Nanobody substitutions against a CdiI immunity protein

The target is a CdiI immunity protein domain-containing protein from Micromonosporaceae, possibly a single domain of it: MTNSTEFEEAFTDFVRSTGRWRDCGPESLTRRWADFVDECVRGYDRDGGDYFNDLTARDALEKALRNPGLAGFDEMRSLAAAVAMADEEFKAELRPNAFLNFPESEWWVRGIVRRAGPRLAEYLRRNFNIEIDAI

The starting binder is a nanobody, numbered sequentially along its chain: DVQLVESGGGLVQPGGSLRLSCAASGDTSYILSMGWYRQAPGKQRELVATINIAGSIKYADSVKGRFTISRDNAKNTVYLQMNSLRPEDTAVYYCNALRITQGGKERDYWGQGTLVTVSS

Backbone model:
């Protein structure tokens, strides 16, 4: 019988080993992703550097979800379900395939939100010649 | 971190061609742009060409029509095809990558440079 402390430690240790130092636990990392998605639904109101940095939470979740060393914990099923719910909300906000240099498997960074606040919108226009709806 | 390794420099006669390569290794996630800069003796480093994750390309006016930048996404490698070379193209050519690091900060990474000499 696996208790939540064993899972939390194994998950956290793995995520830290990938080079991440913030929000490395299963609950905190999953919440970071869900909170970012909620921000995007309302209109992401920070700069482009912050936007790409926030996407790294989903990178970390992907690595954890694909890690065979974590697959034996039943808690990974609940985590995967929570991530899938946030993923569906985020996919609804995306124009897919804005950044073709990312592989299709990295859909969250390959796409771009269709609408955002003025700082991200200006960043995308200035740096990539991409126009989105400014809110 | 990210390491950038250039290759392909050398000595060439005016009107000749060279192809530079730059391979990125290490933590190559969130490299938003790669490109080439050059620095001739006594001058400031200047942009030559960039290509970003959206596929947008920018060239310095002095090289348009003669140089072509391209990228092999599978290899994290960027190339600079340099044709119709002139003595004024003589410089050390540096690969550059722009990456978003933890905390949302943009950071430039530079290669060691490769010397291109265009001389009779």
């Amino acid at each position: 019988m696996t208790n939540s402390t064993e899972f939390e430690e194994a998950f956290t240790d793995f995520v830290r080993s990938t080079g991440r130092w913030r929000d490395c636990g299963p609950e905190s990392l999953t919440r970071r992703w869900a909170d970012f998605v909620d921000e995007c639904v309302r209109g992401y109101d920070r700069d482009g550097g912050d936007y790409f940095n926030d996407l790294t939470a989903r990178d970390a979740l992907e690595k954890a979800l694909r890690n065979p060393g974590l697959a034996g914990f039943d808690e990974m099923r609940s985590l995967a379900a929570a991530v899938a719910m946030a993923d569906e909300e985020f996919k609804a906000e995306l124009r897919p395939n804005a950044f073709l240099n990312f592989p299709e498997s990295e859909w969250w960074v390959r796409g771009i939100v269709r609408r955002a606040g003025p700082r991200l919108a200006e960043y995308l226009r200035r740096n990539f010649n991409i126009e989105i709806d400014a809110i | 971190d990210v390491q950038l390794v250039e290759s392909g420099g050398g000595l060439v006669q005016p009107g000749g061609s060279l192809r530079l390569s730059c391979a990125a290794s290490g933590d190559t996630s969130y490299i938003l742009s790669m490109g080439w800069y050059r620095q001739a003796p006594g001058k400031q480093r200047e942009l030559v060409a960039t290509i970003n994750i959206a596929g947008s390309i920018k060239y310095a006016d002095s090289v348009k029509g003669r140089f072509t930048i391209s990228r092999d996404n599978a290899k994290n490698t960027v190339y600079l095809q340099m044709n119709s070379l002139r003595p004024e193209d003589t410089a050390v050519y540096y690969c550059n990558a722009l990456r978003i690091t933890q905390g949302g900060k943009e950071r430039d990474y530079w290669g060691q440079g490769t010397l291109v000499t265009v001389s009779s």

The structures and binding effects described here may be plausible, but all are computed predictions and none has been measured.

Step 1. Q: The binder's Thr101, in CDR3, only grazes the target's Asn53. As a quick check on T101D, is the prediction a gain, a loss or a wash? A: A wash, so the starting design stays. Asp101 grazes Asn53 just as threonine does, and the binder's neighboring Gly103 loses its backbone hydrogen bond to that residue. Position 101 seems too peripheral for the added charge to matter much.

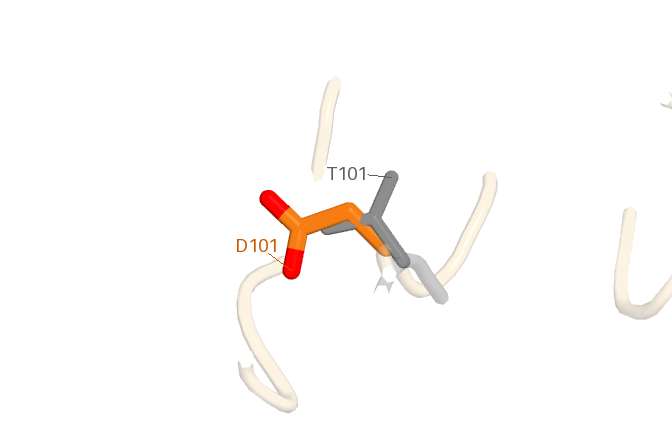
T101D, with no target residue near enough to draw; in the close-ups, old side chains are gray, new ones orange and target residues blue. In every panel, a dashed line is a polar contact in that particular model; some don't hold up in repeat predictions, and the text doesn't count them.

Step 2. Q: The binder's Ile53, in CDR2, nestles among the target's Phe52, Phe99, Asn101, Phe102 and Phe128, while Gly104 in CDR3 brushes the target's Gly49, Asp50 and Asn53. Is the I53Q, G104N variant predicted to lose affinity? A: Yes, a great deal, and it is dropped. It cannot be placed on the target with confidence. A polar amide probably suits the phenylalanine cluster poorly, though replacing the flexible glycine could also be responsible.

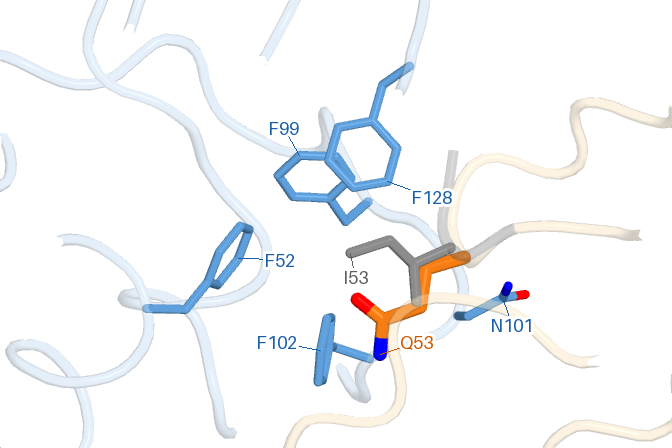
I53Q laid onto the earlier design's pose, with the target's Phe52, Phe99, Asn101, Phe102 and Phe128.

Step 3. Q: The binder's Ile53 sits in that aromatic cluster, and its Glu106, in CDR3, hydrogen-bonds to the target's Tyr123. Is any binding benefit expected from I53T with E106W? A: None. The pair is a large predicted liability and is not kept. No reliable pose emerges. Threonine is branched like isoleucine but brings a hydroxyl into greasy surroundings, while tryptophan replaces a hydrogen-bonding carboxylate with a bulky ring. Either could do the damage.

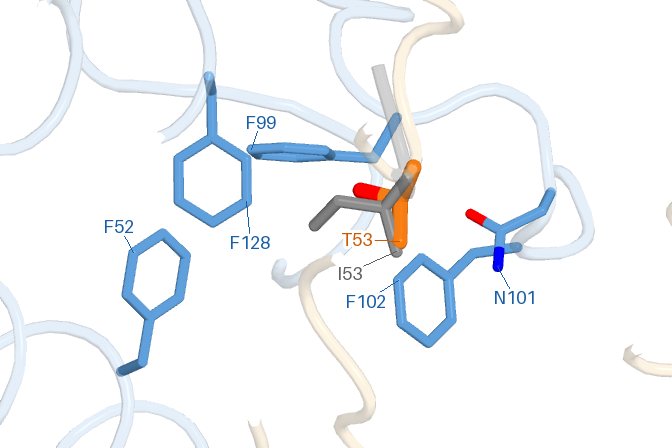
I53T beside the target's Phe52, Phe99, Asn101, Phe102 and Phe128.

Step 4. Q: Besides Ile53 among the phenylalanines, the binder has Gln102 in CDR3, which rests on the target's Trp21 and hydrogen-bonds to the backbone of its Gly19. Does I53V with Q102R weaken or strengthen predicted binding? A: It strengthens it, making this the best design so far. Val53 lets go of Phe52, keeps the other contacts and forms backbone-to-backbone hydrogen bonds with the target's Leu100 and Asn101. Arg102 stays on Trp21 without the Gly19 bond, and the binder's Gly103 loses its bond to the target's Asn53. A smaller hydrophobe may let the backbones approach more closely, and arginine lies well against aromatic rings, but the credit cannot be divided.

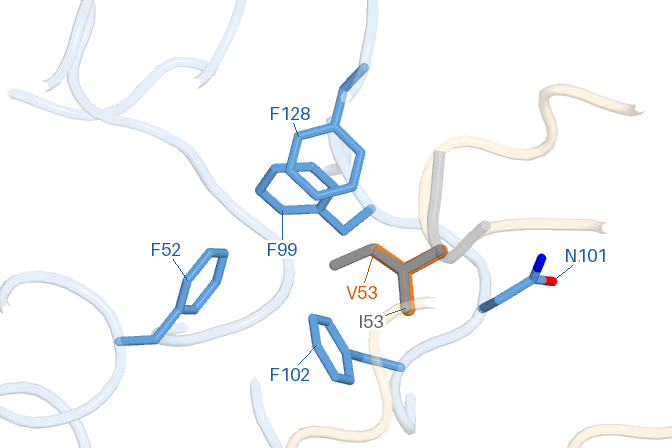
I53V beside the target's Phe52, Phe99, Asn101, Phe102 and Phe128.

Step 5. Q: The binder's Ser56, in CDR2, makes only glancing contact with the target's Phe128. Is S56N a modelled gain, loss or wash? A: A gain, and S56N joins I53V and Q102R in the best design so far. Asn56 now lies against Phe128. Since this substitution comes alone, the improvement belongs to it, probably because the longer side chain covers a part of the ring that serine scarcely reaches.

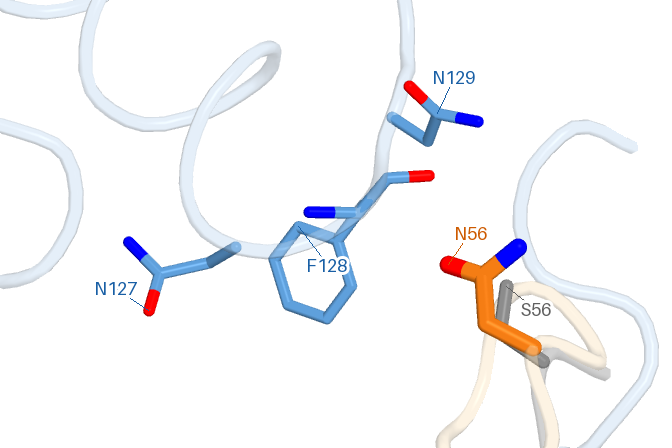
S56N with the target's Asn127, Phe128 and Asn129.

Step 6. Q: The binder's Tyr30, in CDR1, lies across the target's Phe52, Leu55, Thr56, Asp59 and Val109 and hydrogen-bonds to Asp59. Its Gly104 skims the target's Gly49, Asp50 and Asn53. Does the Y30M, G104L variant lose predicted affinity? A: Yes, heavily, and it is set aside. Its position on the target becomes uncertain. Methionine has neither tyrosine's flat ring nor its hydroxyl, so it may serve this partly greasy, partly charged patch poorly. Leucine could also crowd or constrain CDR3.

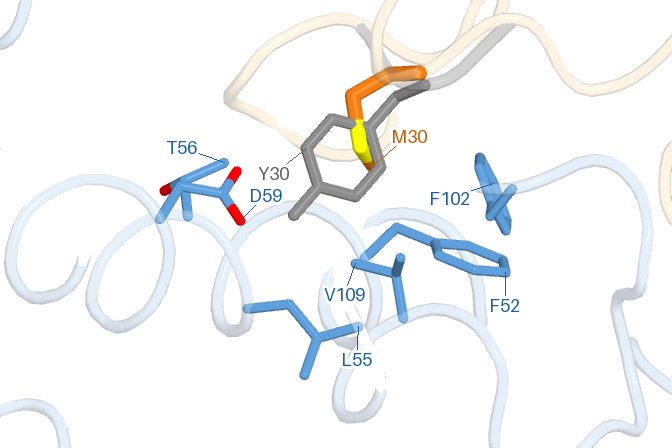
Y30M laid onto the earlier design's pose, with the target's Phe52, Leu55, Thr56, Asp59, Phe102 and Val109.

Step 7. Q: The binder's Ser29, in CDR1, has no lasting contact with the target, and its Arg102 rests on the target's Trp21. Is there any computed benefit from S29K with R102D? A: No benefit and no harm, so the best design so far stands. Lys29 forms salt bridges with the target's Asp59 and Glu106 and touches its Val109, and the binder's Ile100 gains contact with the target's Gly49. However, Asp102 only brushes the target's Trp21 and Asn53, the binder's Tyr30 leaves Leu55, and its Asn52 loses a backbone hydrogen bond to the target's Asn101. The gains and losses may simply cancel.

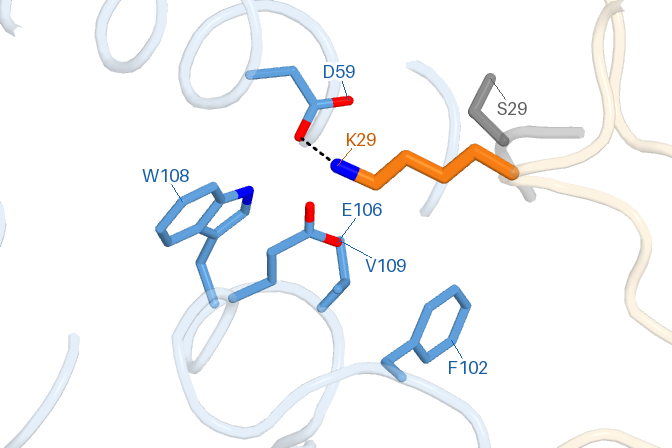
S29K with the target's Asp59, Phe102, Glu106, Trp108 and Val109.

Step 8. Q: The binder's Leu32, in CDR1, presses against the target's Phe52 and Phe128, and its Gly104 lightly touches the target's Gly49, Asp50 and Asn53. Does L32E with G104Q weaken or strengthen modelled binding? A: It weakens it sharply and is discarded. No trustworthy pose is found. Burying a carboxylate against phenylalanines is likely to be costly, since it gives up water without gaining a polar partner. The glycine substitution may contribute too.

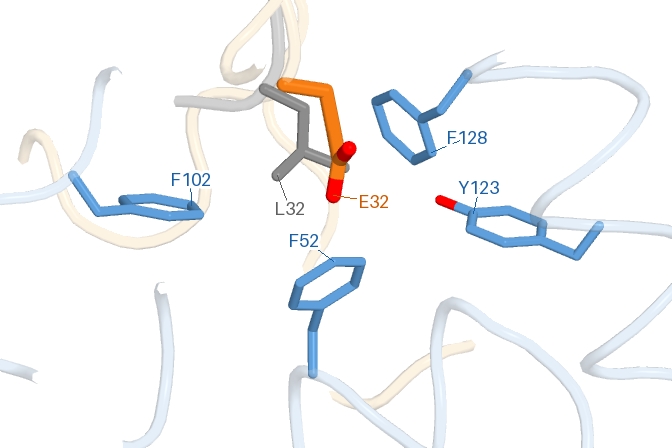
L32E laid onto the earlier design's pose, with the target's Phe52, Phe102, Tyr123 and Phe128.

Step 9. Q: The binder's Ala54, in CDR2, tucks against the target's Phe99 and Phe128, while its Gly104 still skirts the target's Gly49, Asp50 and Asn53. Is A54I with G104P a predicted gain, loss or wash? A: A large loss, and neither substitution is kept. The binding arrangement is no longer well defined. Isoleucine may be too big for a space that a methyl group fills, and proline restricts a backbone that glycine leaves free. Their effects cannot be separated here.

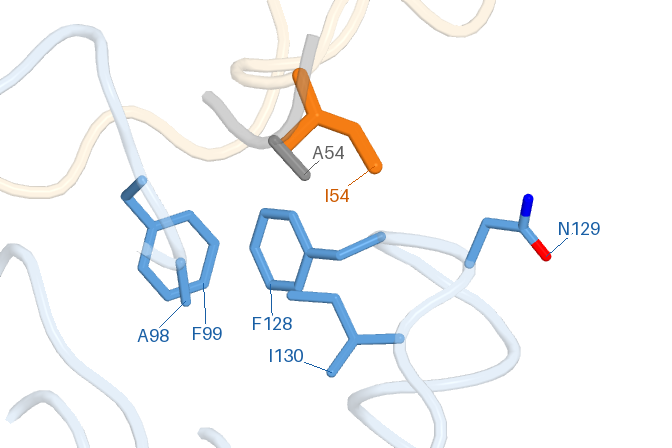
A54I with the target's Ala98, Phe99, Phe128, Asn129 and Ile130.

Step 10. Q: In the binder's CDR3, Arg102 leans on the target's Trp21 and Gly103 grazes the target's Asp50 and Asn53. Is the R102F, G103S variant expected to lose affinity? A: Yes, predicted affinity falls, so the best design so far is unchanged. Phe102 leaves Trp21, touches the target's Thr56 and makes a backbone hydrogen bond to its Asn53, which Ser103 only brushes. The new contacts may not repay the loss of Trp21. Yet that contact also fades in step 7 at no net cost, so reduced flexibility at position 103 is another candidate.

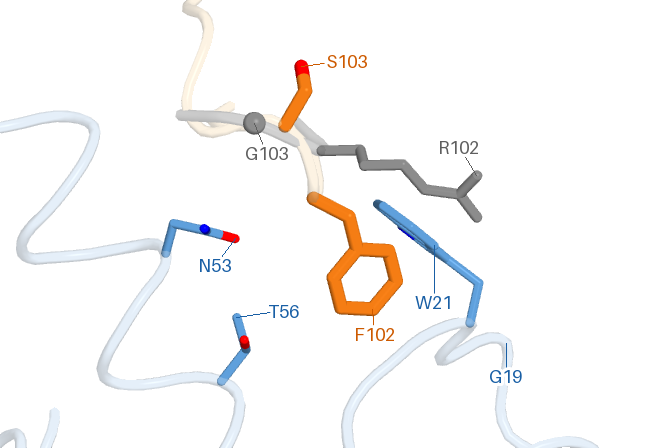
R102F and G103S with the target's Gly19, Trp21, Asn53 and Thr56.

Step 11. Q: The binder's Val53 contacts the target's Phe99, Asn101, Phe102 and Phe128, with backbone bonds to Leu100 and Asn101. Its Asn56 lies against Phe128. Is any binding benefit predicted from V53Y with N56Y? A: None. Together they are a severe predicted liability and are dropped. The variant has no dependable pose. Aromatic rings might seem natural partners for phenylalanines, but tyrosine probably overfills a site that accommodates valine or isoleucine. The added bulk at position 56 cannot be judged separately.

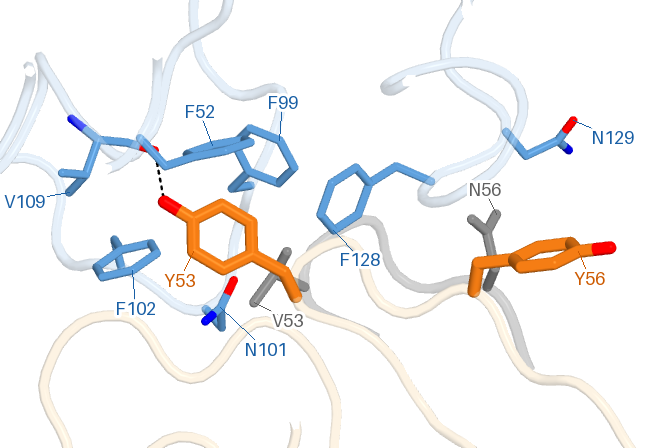
V53Y and N56Y with the target's Phe52, Phe99, Asn101, Phe102, Val109, Phe128 and Asn129.

Step 12. Q: The binder's Leu32 touches the target's Phe52 and Phe128, and its Arg102 touches the target's Trp21. Does L32F with R102Y weaken or strengthen computed binding? A: It weakens it greatly and is not carried forward. The model cannot settle on a pose. Phenylalanine keeps position 32 hydrophobic, so its size and shape may be the trouble. A ring at position 102 also features in the loss at step 10, so tyrosine remains a suspect.

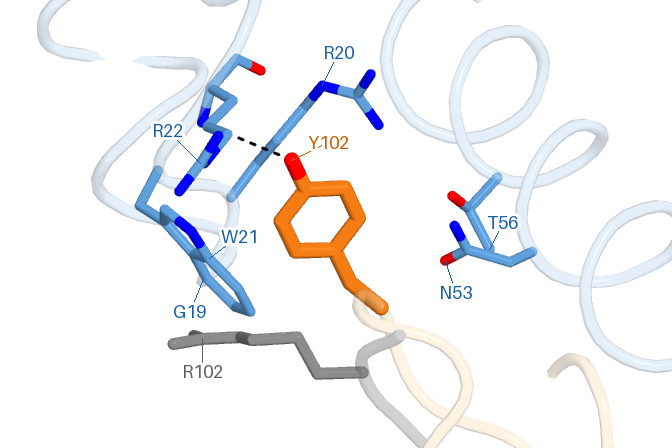
R102Y with the target's Gly19, Arg20, Trp21, Arg22, Asn53 and Thr56.

Step 13. Q: The binder's Thr28, in CDR1, makes no persistent contact with the target. Does T28I come out as a predicted gain, loss or wash? A: A wash, and threonine stays. Ile28 makes no persistent contact either. Extra hydrophobic surface presumably offers little when there is nothing within reach to bury it against.

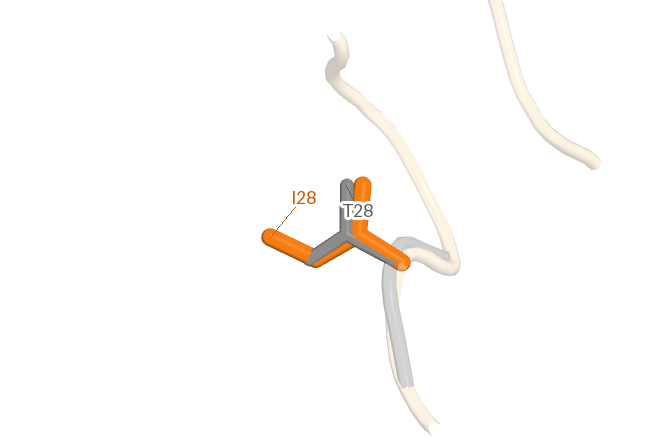
T28I, with no target residue close enough to be drawn.

Step 14. Q: The binder's Tyr30 covers the target's patch around Phe52 and Leu55 and hydrogen-bonds to Asp59, while its Val53 sits among the target's Phe99, Asn101, Phe102 and Phe128. Does the Y30N, V53R variant lose modelled affinity? A: Yes, by a wide margin, and it is left behind. No convincing pose remains. Asparagine is probably too short to replace tyrosine's broad contact, and arginine brings a long, charged side chain to a snug, largely nonpolar site. Either change might suffice.

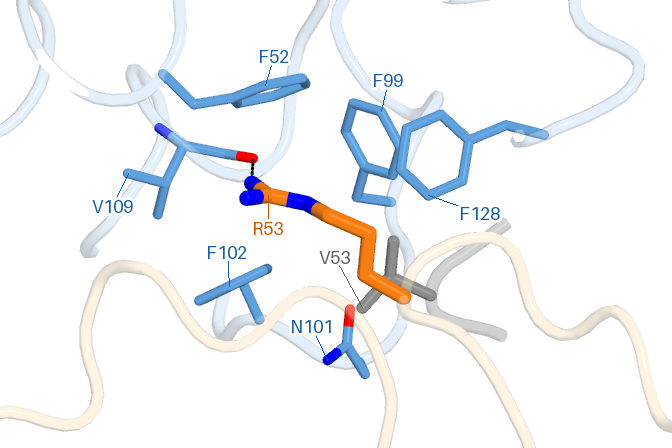
V53R with the target's Phe52, Phe99, Asn101, Phe102, Val109 and Phe128.

Step 15. Q: The binder's Ile51, in CDR2, just reaches the target's Asn101, and its Gly104 just reaches the target's Gly49, Asp50 and Asn53. Is there any predicted benefit from I51H with G104Q? A: None. The predicted harm is large, and both are rejected. His51 still grazes Asn101, while Gln104 has no stable contact. These small changes do not explain the drop. Histidine may disturb the nanobody's own packing, or CDR3 may need glycine's backbone freedom, which would fit the poor showing of every variant that replaces Gly104.

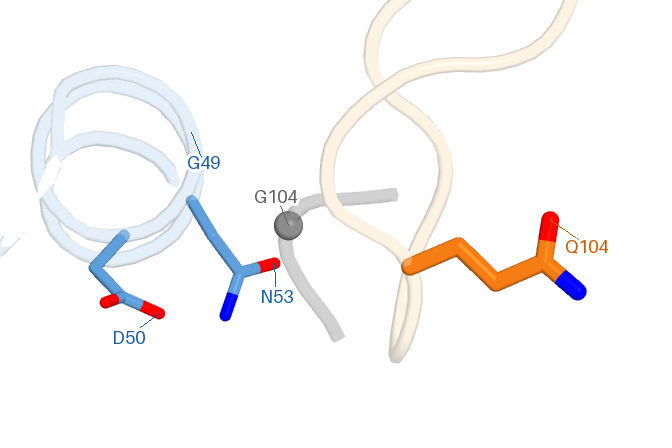
G104Q with the target's Gly49, Asp50 and Asn53.

Step 16. Q: Neither the binder's Gly55, in CDR2, nor its Arg99, in CDR3, keeps up a contact with the target. Does G55V with R99K weaken or strengthen predicted binding? A: It strengthens it, and both are kept. Val55 settles against the target's Leu100, while Lys99 stays out of steady contact. The new hydrophobic contact is the likelier cause, although neither substitution is tested alone.

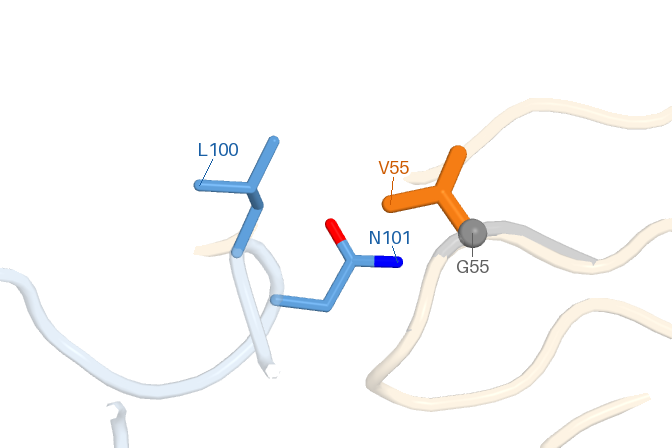
G55V with the target's Leu100 and Asn101.

The best design overall carries I53V, G55V, S56N, R99K and Q102R. It has a confidently modelled interface and is predicted to bind far better than the start: DVQLVESGGGLVQPGGSLRLSCAASGDTSYILSMGWYRQAPGKQRELVATINVAVNIKYADSVKGRFTISRDNAKNTVYLQMNSLRPEDTAVYYCNALKITRGGKERDYWGQGTLVTVSS

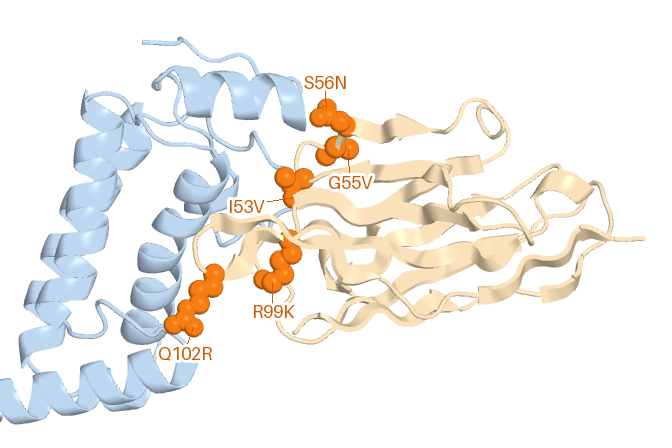
The final complex, with the target pale blue, the binder pale orange and the side chains that differ from the start as orange spheres.

What does this target want from a binder? The predictions favor a closely fitted CDR2 against the target's Phe99, Phe102 and Phe128. That means a compact hydrophobe such as valine at binder position 53, alanine at 54, valine at 55 to reach the target's Leu100, and asparagine at 56 against Phe128. Hydrogen bonds complete this region, from the binder's Asn52 to the target's Asn101 and Asn127, and from Val53 and the framework's Asn73 to Leu100 and Asn101. The framework's Arg71 also rests on Asn101.

In CDR1, the predictions favor Tyr30, whose ring covers the patch around the target's Phe52 while it hydrogen-bonds to Asp59, and Leu32 against the target's Phe52 and Phe128. In CDR3, they favor keeping Ile100 on the target's Phe52, Arg102 on Trp21, Glu106 bonded to Tyr123, and glycine at 103 and 104.

They disfavor polar, charged or oversized side chains at binder position 53, charge or extra bulk at 32, enlargement of Ala54, aromatic rings at 102, and replacement of Tyr30 or Gly104. These warnings all come from paired substitutions, so the blame on any one position is an inference. The substitutions tried at the peripheral positions 28 and 101 offer no predicted gain.